Substitutions in a minibinder against a Terrabacteria acid phosphatase

The binder covered a surface of a Terrabacteria group acid phosphatase formed mainly by a helix and a neighbouring strand, where hydrophobic side chains lay among charged ones. The 83-residue minibinder met it with two helices. All structures and binding effects described here were computed, not measured.

Target sequence: MRHGQTEWAATGRHTGATDVPLTEVGEQQAVSAGELVGELQLRSPLVICSPRTRALRTAALAGLAVDREWDALSEWDYGDYEGLTTPEIRETVAHWTVWTHPCPGGESIDDISTRADLVLSVVLPALADRDVVLVGHGHFSRALLTRWLELPISEGKRFAMSPAAYSVLGFEHSYRQVVVHNIHPSVRTGPEEKAVP

Starting binder: MKEIPETVTITLKPKNSDKKKEIEISFENFKNKKHLKELYEKVLEVAEMLVNGKAVVSKEERRRIVDQLFDIIDEARKRLKAQ

Structure prediction before any mutation:
Amino acid sequence: MRHGQTEWAATGRHTGATDVPLTEVGEQQAVSAGELVGELQLRSPLVICSPRTRALRTAALAGLAVDREWDALSEWDYGDYEGLTTPEIRETVAHWTVWTHPCPGGESIDDISTRADLVLSVVLPALADRDVVLVGHGHFSRALLTRWLELPISEGKRFAMSPAAYSVLGFEHSYRQVVVHNIHPSVRTGPEEKAVP
Amino acid sequence: MKEIPETVTITLKPKNSDKKKEIEISFENFKNKKHLKELYEKVLEVAEMLVNGKAVVSKEERRRIVDQLFDIIDEARKRLKAQ
């Protein structure tokens, strides 16, 4: 599960270690996401959350009792690009993406691939006894999806991850699957909001 | 609560052996990504024994070992950030 909207997420700012809180919309998204997750009828799931306030608040509002805060679920470390938008970064580095170019002072794509594989290595034996809920961040959740499917980490660009969205990872026989992807709440209160561009 | 010791030993009983297998994870001189990759290999070895039915393990024992793996990874990340 990705955390709900923050001001920086709404403006496209790369948010790693900076502890930006949820917006009011982000809080509403988290409550509605809890209702959607409740439809899965998970039985005593192991709930693991990023230590960032925005992730913990999302889990709490979603009605998920966090069993462990785990730093390995932290967002991609953007280094010098923390708080910048993609257009701002591209003023210096043409065609920059996190999937194809460095984050100076931050995590490389190899660093993210290693961290995603570590997370999955620990989750896999836990699944023998319980369902697992991971509450975290946009870029790192896409990295986890990519590595679950055993794809090169650069393929992470191909997965969307909306605020307060969840995906279900599972198996068919021996094959790892994405069972459902990017299930997110709609925060609409009337016809006027349906006209969003 | 408990600090992670400089050496963590995870003991497993292989299904096809009367002898225990010990997997040792050490943080002595843990400083760089090479050491992280070596730690990853040890974590993967433990995980494979828990998942593939290669070890005799109770639910409680599996949960305890998985909790150790969470803490080992957090300690490794803490040490790399301190470099």
């Amino acid at each position: 599960m990705r955390h709900g909207q923050t001001e920086w997420a709404a403006t496209g700012r790369h948010t790693g270690a900076t502890d930006v809180p949820l917006t009011e919309v982000g809080e509403q998204q988290a409550v509605s996401a809890g209702e959607l997750v409740g439809e899965l009828q998970l039985r005593s799931p192991l709930v693991i959350c990023s230590p960032r306030t925005r992730a913990l608040r999302t889990a709490a509002l979603a009605g998920l009792a966090v069993d462990r805060e785990w730093d390995a679920l932290s967002e991609w470390d953007y280094g010098d690009y923390e708080g910048l938008t993609t257009p701002e970064i591209r003023e210096t580095v043409a065609h920059w993406t996190v999937w194809t170019h460095p984050c100076p002072g931050g995590e490389s794509i190899d660093d993210i691939s290693t961290r995603a594989d570590l997370v999955l290595s620990v989750v896999l034996p836990a699944l023998a006894d319980r369902d697992v809920v991971l509450v975290g961040h946009g870029h790192f959740s896409r990295a986890l999806l990519t590595r679950w499917l055993e794809l090169p980490i650069s393929e992470g660009k191909r997965f969307a991850m909306s605020p307060a969205a969840y995906s279900v990872l599972g198996f068919e026989h021996s094959y790892r699957q994405v069972v459902v992807h990017n299930i997110h709440p709609s925060v609409r209160t009337g016809p006027e909001e349906k006209a969003v561009p | 609560m408990k600090e992670i010791p400089e050496t963590v030993t995870i003991t497993l009983k292989p299904k096809n052996s009367d002898k225990k297998k010990e997997i040792e994870i050490s943080f002595e001189n843990f400083k760089n990504k090479k050491h992280l990759k070596e730690l990853y290999e040890k974590v993967l070895e433990v995980a494979e024994m828990l998942v593939n039915g290669k070890a005799v393990v109770s639910k409680e024992e599996r949960r305890r070992i998985v909790d150790q793996l969470f803490d080992i990874i957090d300690e490794a990340r803490k040490r790399l950030k301190a470099q």

The binder's first helix lay along the target helix bearing Leu118, Ser121 and Pro125. Its second helix ran from target Asp129 past Arg68 and Trp70 to Asp71. Each mutant was made from, and compared with, the best design up to that point, called the working design.

1. The substitution p.Asn32Asp altered a binder loop residue that had no steady contact with the target. Predicted binding was essentially unchanged. The aspartate also stayed clear of the target, so its negative charge probably had nothing there to attract or repel. The starting binder remained the working design.

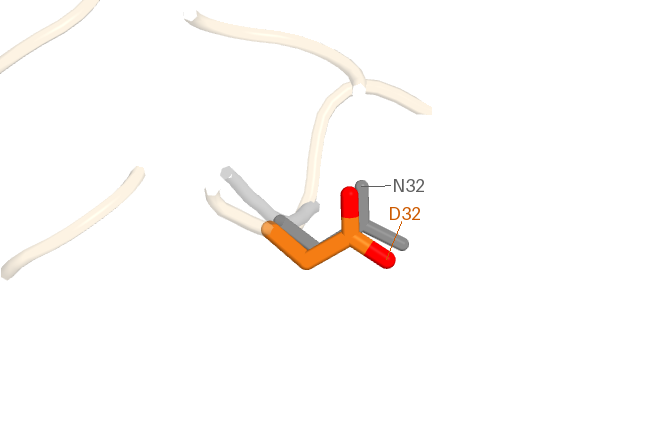
Close-up of p.Asn32Asp, with the old side chain in gray and the new one in orange; target residues, blue in these views, are too distant to appear here. In every panel, a dashed line is a polar contact in that particular model; a bond that most other predictions lack is treated as absent in the text.

2. In p.Asn29Phe, an aromatic ring replaced another loop asparagine without a lasting target contact. The mutant ranked about level in the prediction and was not kept. Phe29 found no partner, although binder Phe70 picked up a contact with target Val123. A hydrophobic group presumably offered little where it had no target surface to bury against.

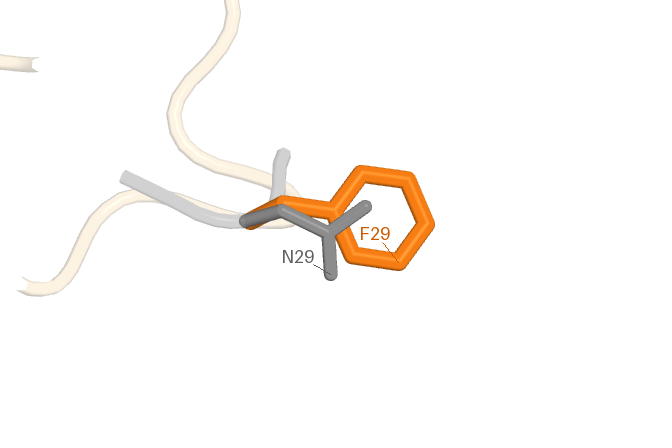
Close-up of p.Asn29Phe, with no target residue near enough to be drawn.

3. The substitution p.Phe70Ile fell in the second helix, where the binder's phenylalanine rested against target Ile48, Arg68, Trp70 and Val122 and made a backbone hydrogen bond with Trp70. This mutant was predicted to bind more tightly and became the working design. Ile70 retained only the packing against Arg68 and Trp70. Elsewhere, binder Leu44 reached target Leu118, and binder Arg63 formed a salt bridge with target Asp129. The smaller side chain may have let both helices settle more favorably, despite making fewer contacts itself.

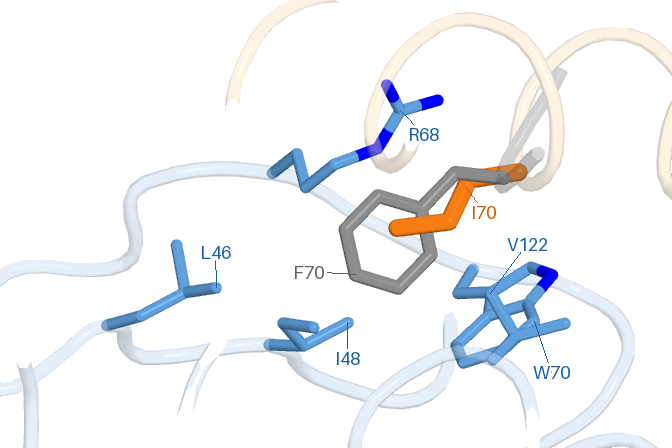
Close-up of p.Phe70Ile with target Leu46, Ile48, Arg68, Trp70 and Val122.

4. The next mutant carried p.Val43His in the first helix, at a valine that leaned on target Leu118 in the working design. The result was a large predicted loss, and the substitution was rejected. The mutant could not be placed reliably on the target, so its contacts were unknown. A bulkier, polar ring was plausibly a poor match for the hydrophobic surface around Leu118.

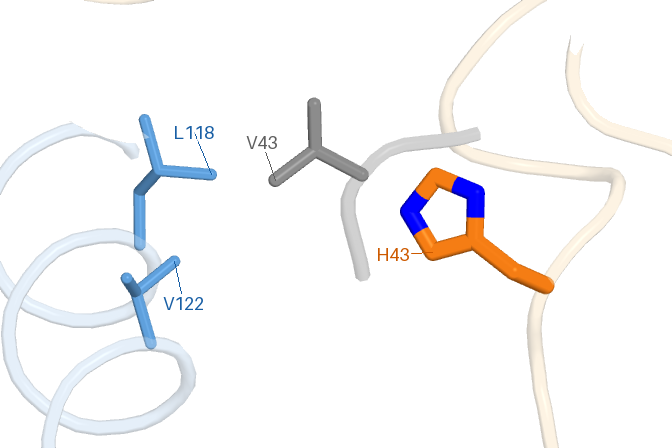
Close-up of p.Val43His, laid onto the earlier design's pose, with target Leu118 and Val122.

5. The loop substitution p.Asn32Asp was tried again, now alongside Ile70, with the asparagine still making no steady target contact. No appreciable effect on affinity was predicted, and the working design stayed as it was. Asp32 again remained outside the interface, which likely explained why both backgrounds tolerated it.

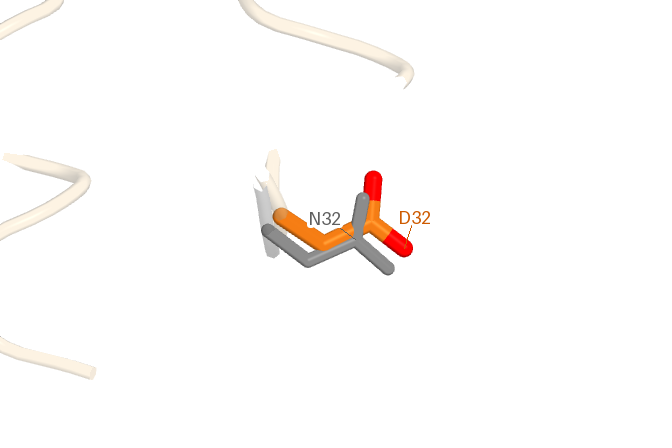
Close-up of p.Asn32Asp, with no target residue within drawing range.

6. In p.Asp71Tyr, tyrosine took the place of the binder aspartate that formed a salt bridge with target Arg68. The mutant came out far behind in the prediction and was discarded. Tyr71 only grazed Arg68. Loss of the charge pair was the likely cause, since the large neutral ring supplied almost no packing in return.

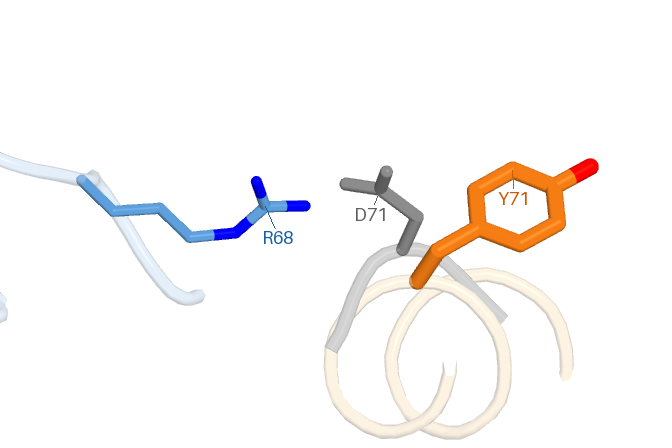
Close-up of p.Asp71Tyr with target Arg68.

7. The substitution p.Arg77Leu replaced a second-helix arginine that packed against target Asp71 and Ala72 and formed a salt bridge with that aspartate, while lying near the like charge of target Arg115. Predicted affinity hardly moved, and the mutant was not adopted. Leu77 nestled against Ala72 and Arg115. In the first helix, binder Leu36 gained contacts with target Thr114 and Leu118, binder Tyr40 traded Thr114 for Asp117, and binder Val43 and Leu44 left Leu118. Nonpolar packing and relief of the repulsion may have offset the lost salt bridge.

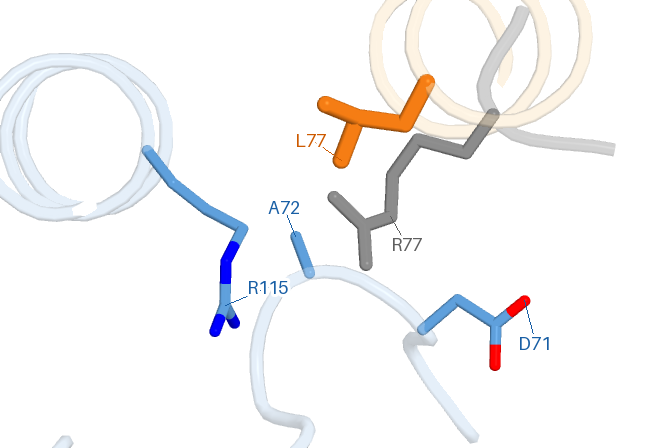
Close-up of p.Arg77Leu with target Asp71, Ala72 and Arg115.

8. The substitution p.Leu36Ala shortened a first-helix leucine that had touched target Thr114 and Leu118 in the starting binder but had no steady contact in the working design. It was expected to enhance affinity and was carried forward with Ile70. Ala36 made no lasting target contact either. Binder Asp74 gained a hydrogen bond to target Trp70, while binder Val43 lost its contact with target Leu118. The benefit was presumably indirect, perhaps a small adjustment of the helices, and the contacts did not establish its cause.

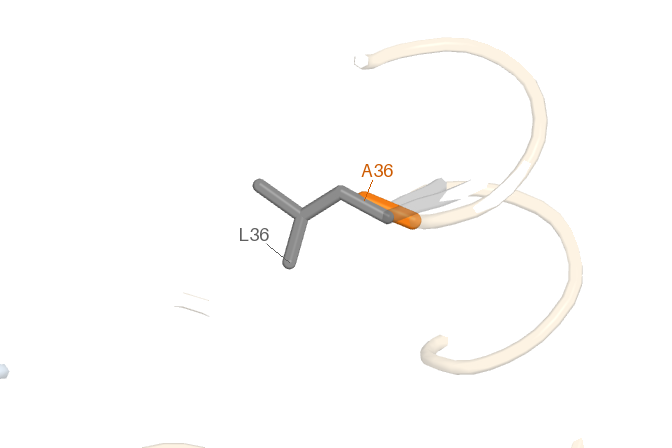
Close-up of p.Leu36Ala, with no target residue close enough to be shown.

9. In p.Arg62Ile, the residue replaced was a second-helix arginine that lay against target Pro125 and Ala128 and formed a salt bridge with Asp129. The mutant was predicted to bind much more weakly and was dropped. The binder took a different pose, in which Ile62 merely brushed target Thr114. Arginine had combined a long chain for packing with a charged tip, and this combination probably anchored that end of the interface.

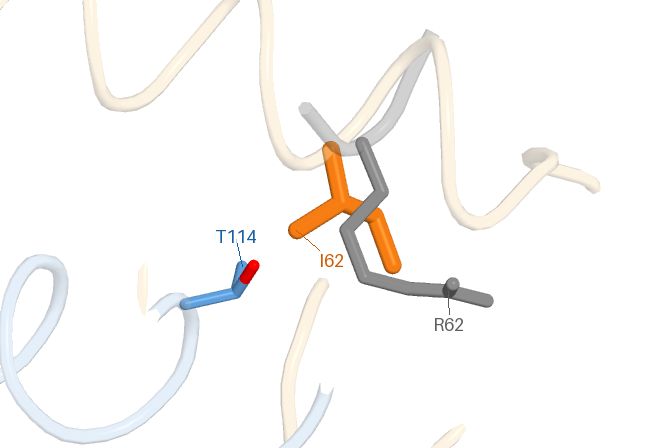
Close-up of p.Arg62Ile, with the old binder laid onto the new pose and target Thr114 drawn.

10. The substitution p.Val51Thr introduced a hydroxyl just beyond the first helix, where the binder's valine touched target Leu124 and Pro125. The prediction showed neither a clear gain nor a clear loss, so valine was retained. Thr51 kept the Leu124 contact but not the one with Pro125. Threonine's similar size and branching probably sufficed at this edge of the hydrophobic patch.

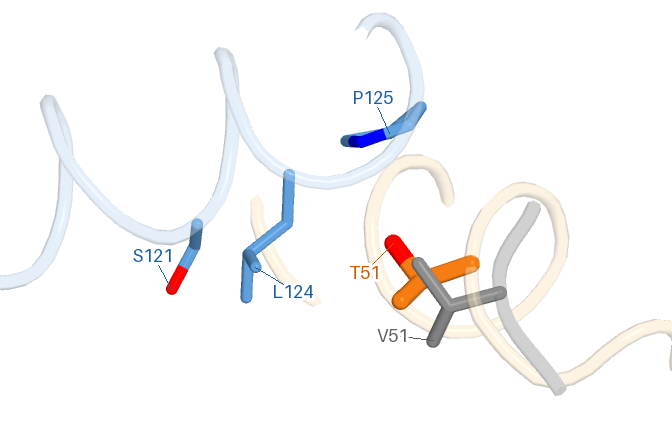
Close-up of p.Val51Thr with target Ser121, Leu124 and Pro125.

11. With p.Arg77Thr, a short polar residue replaced the arginine that paired with target Asp71, packed on it and Ala72, and sat near Arg115. This mutant ranked worse in the prediction and was set aside. Thr77 scarcely reached target Asp71, and binder Asp74 also drew away from that residue. Leucine and threonine both gave up the salt bridge, but only leucine provided replacement packing, which may explain their different outcomes.

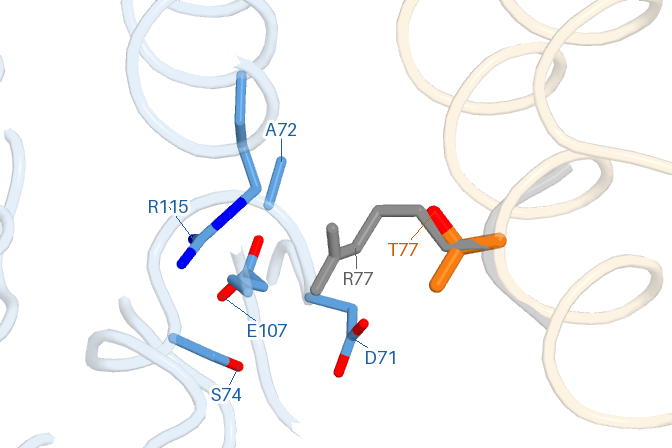
Close-up of p.Arg77Thr with target Asp71, Ala72, Ser74, Glu107 and Arg115.

12. Near the binder's C-terminus, p.Lys81Tyr exchanged a lysine that also formed a salt bridge with target Asp71. The substitution was expected to reduce affinity and was not kept. Tyr81 had no steady target contact, and the binder sat in a different pose. The lysine's charge had probably helped hold the end of the second helix in place.

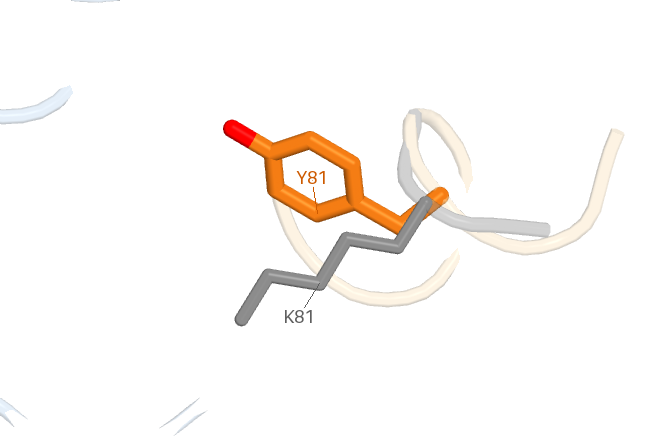
Close-up of p.Lys81Tyr, with the old binder laid onto the new pose and no target residue near enough to appear.

13. The substitution p.Arg63Ser removed a binder arginine that paired with target Asp129 but also lay close to the positively charged Arg130. The mutant came out roughly even in the prediction, leaving the working design unchanged. Ser63 made no steady target contact, while binder Arg62 added packing against Asp129. An attraction and a repulsion had been removed together and may have largely cancelled.

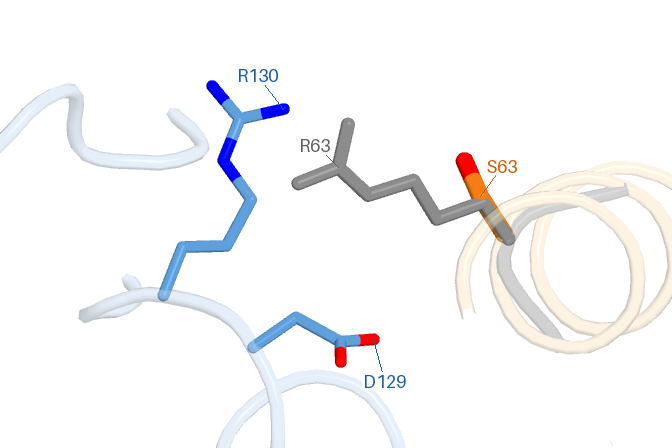
Close-up of p.Arg63Ser with target Asp129 and Arg130.

14. In p.Ile70Gln, a polar side chain replaced the binder isoleucine that packed against target Arg68 and Trp70. A predicted loss followed, and isoleucine was retained. Gln70 preserved both contacts and made a backbone hydrogen bond with Trp70. Binder Asp67 gained a backbone hydrogen bond and binder Asp74 a salt bridge, both with target Arg68. Binder Ile73 reached target Val122, while binder Arg63 lost its bridge to Asp129. The added contacts did not account for the outcome; burying a polar amide at a largely hydrophobic site may have cost more than they returned.

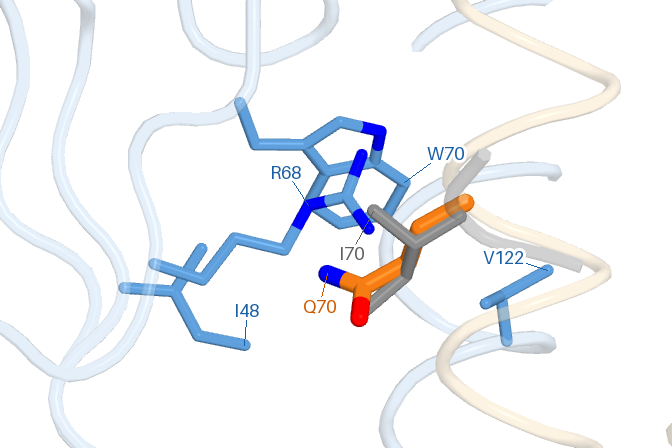
Close-up of p.Ile70Gln with target Ile48, Arg68, Trp70 and Val122.

15. The substitution p.Arg63Glu reversed the charge of the binder arginine that bridged to target Asp129 near Arg130. The mutant was predicted to bind about as tightly as the working design and did not replace it. Glu63 lay near the like charge of Asp129, but the repulsion with Arg130 was gone. Together with the serine result, this suggested that the mixed charges here left little net preference.

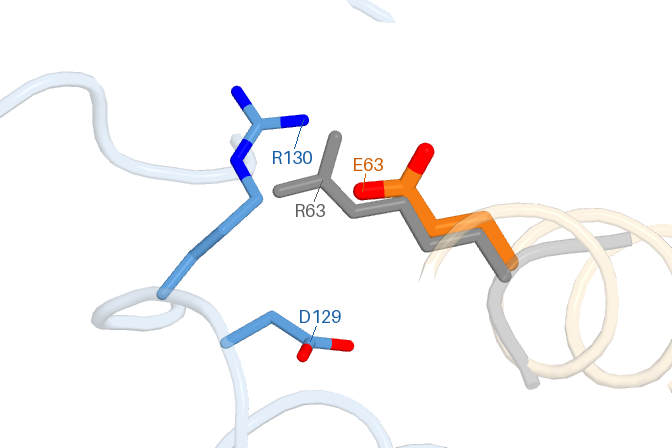
Close-up of p.Arg63Glu with target Asp129 and Arg130.

The best design overall was p.Leu36Ala/p.Phe70Ile. It was predicted to bind more tightly than the starting binder, and its interface was modelled with confidence.

Final binder: MKEIPETVTITLKPKNSDKKKEIEISFENFKNKKHAKELYEKVLEVAEMLVNGKAVVSKEERRRIVDQLIDIIDEARKRLKAQ

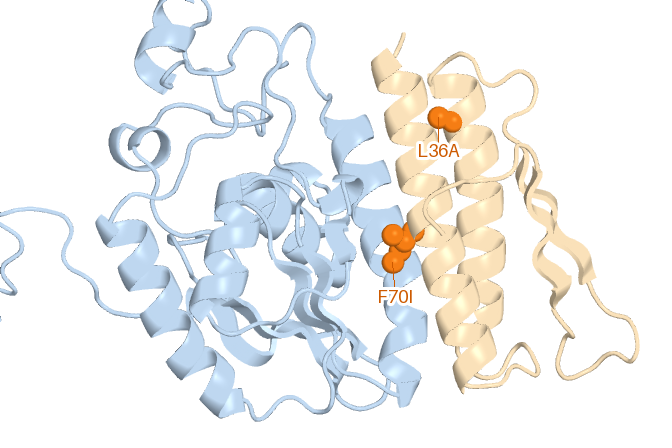
The whole final complex, with the target in pale blue, the binder in pale orange and the side chains that differ from the start as orange spheres.

The predictions favored a hydrophobic centre held by charge pairs at its edges. Binder Tyr40, Leu44, Ala47, Leu50, Val51, Val66, Leu69 and Ile73 covered the target helix around Leu118, Ser121, Val122 and Pro125, although of these only Val51 was varied. At binder position 70, facing target Arg68 and Trp70, compact, nonpolar isoleucine was preferred to both phenylalanine and glutamine. Alanine was favored over leucine at position 36, for reasons that remained unclear.

Among the binder's charged residues, the predictions favored keeping Arg62 opposite target Asp129, Asp71 opposite target Arg68, and Lys81 opposite target Asp71. Position 77 appeared to need either arginine's salt bridge or leucine's packing. Binder positions 29, 32, 51 and 63 tolerated the substitutions tried but offered no predicted gain. The changes to avoid were polar residues at positions 43 and 70, a short polar residue at 77, and uncharged replacements at 62, 71 and 81 that gave up a salt bridge without supplying packing in its place.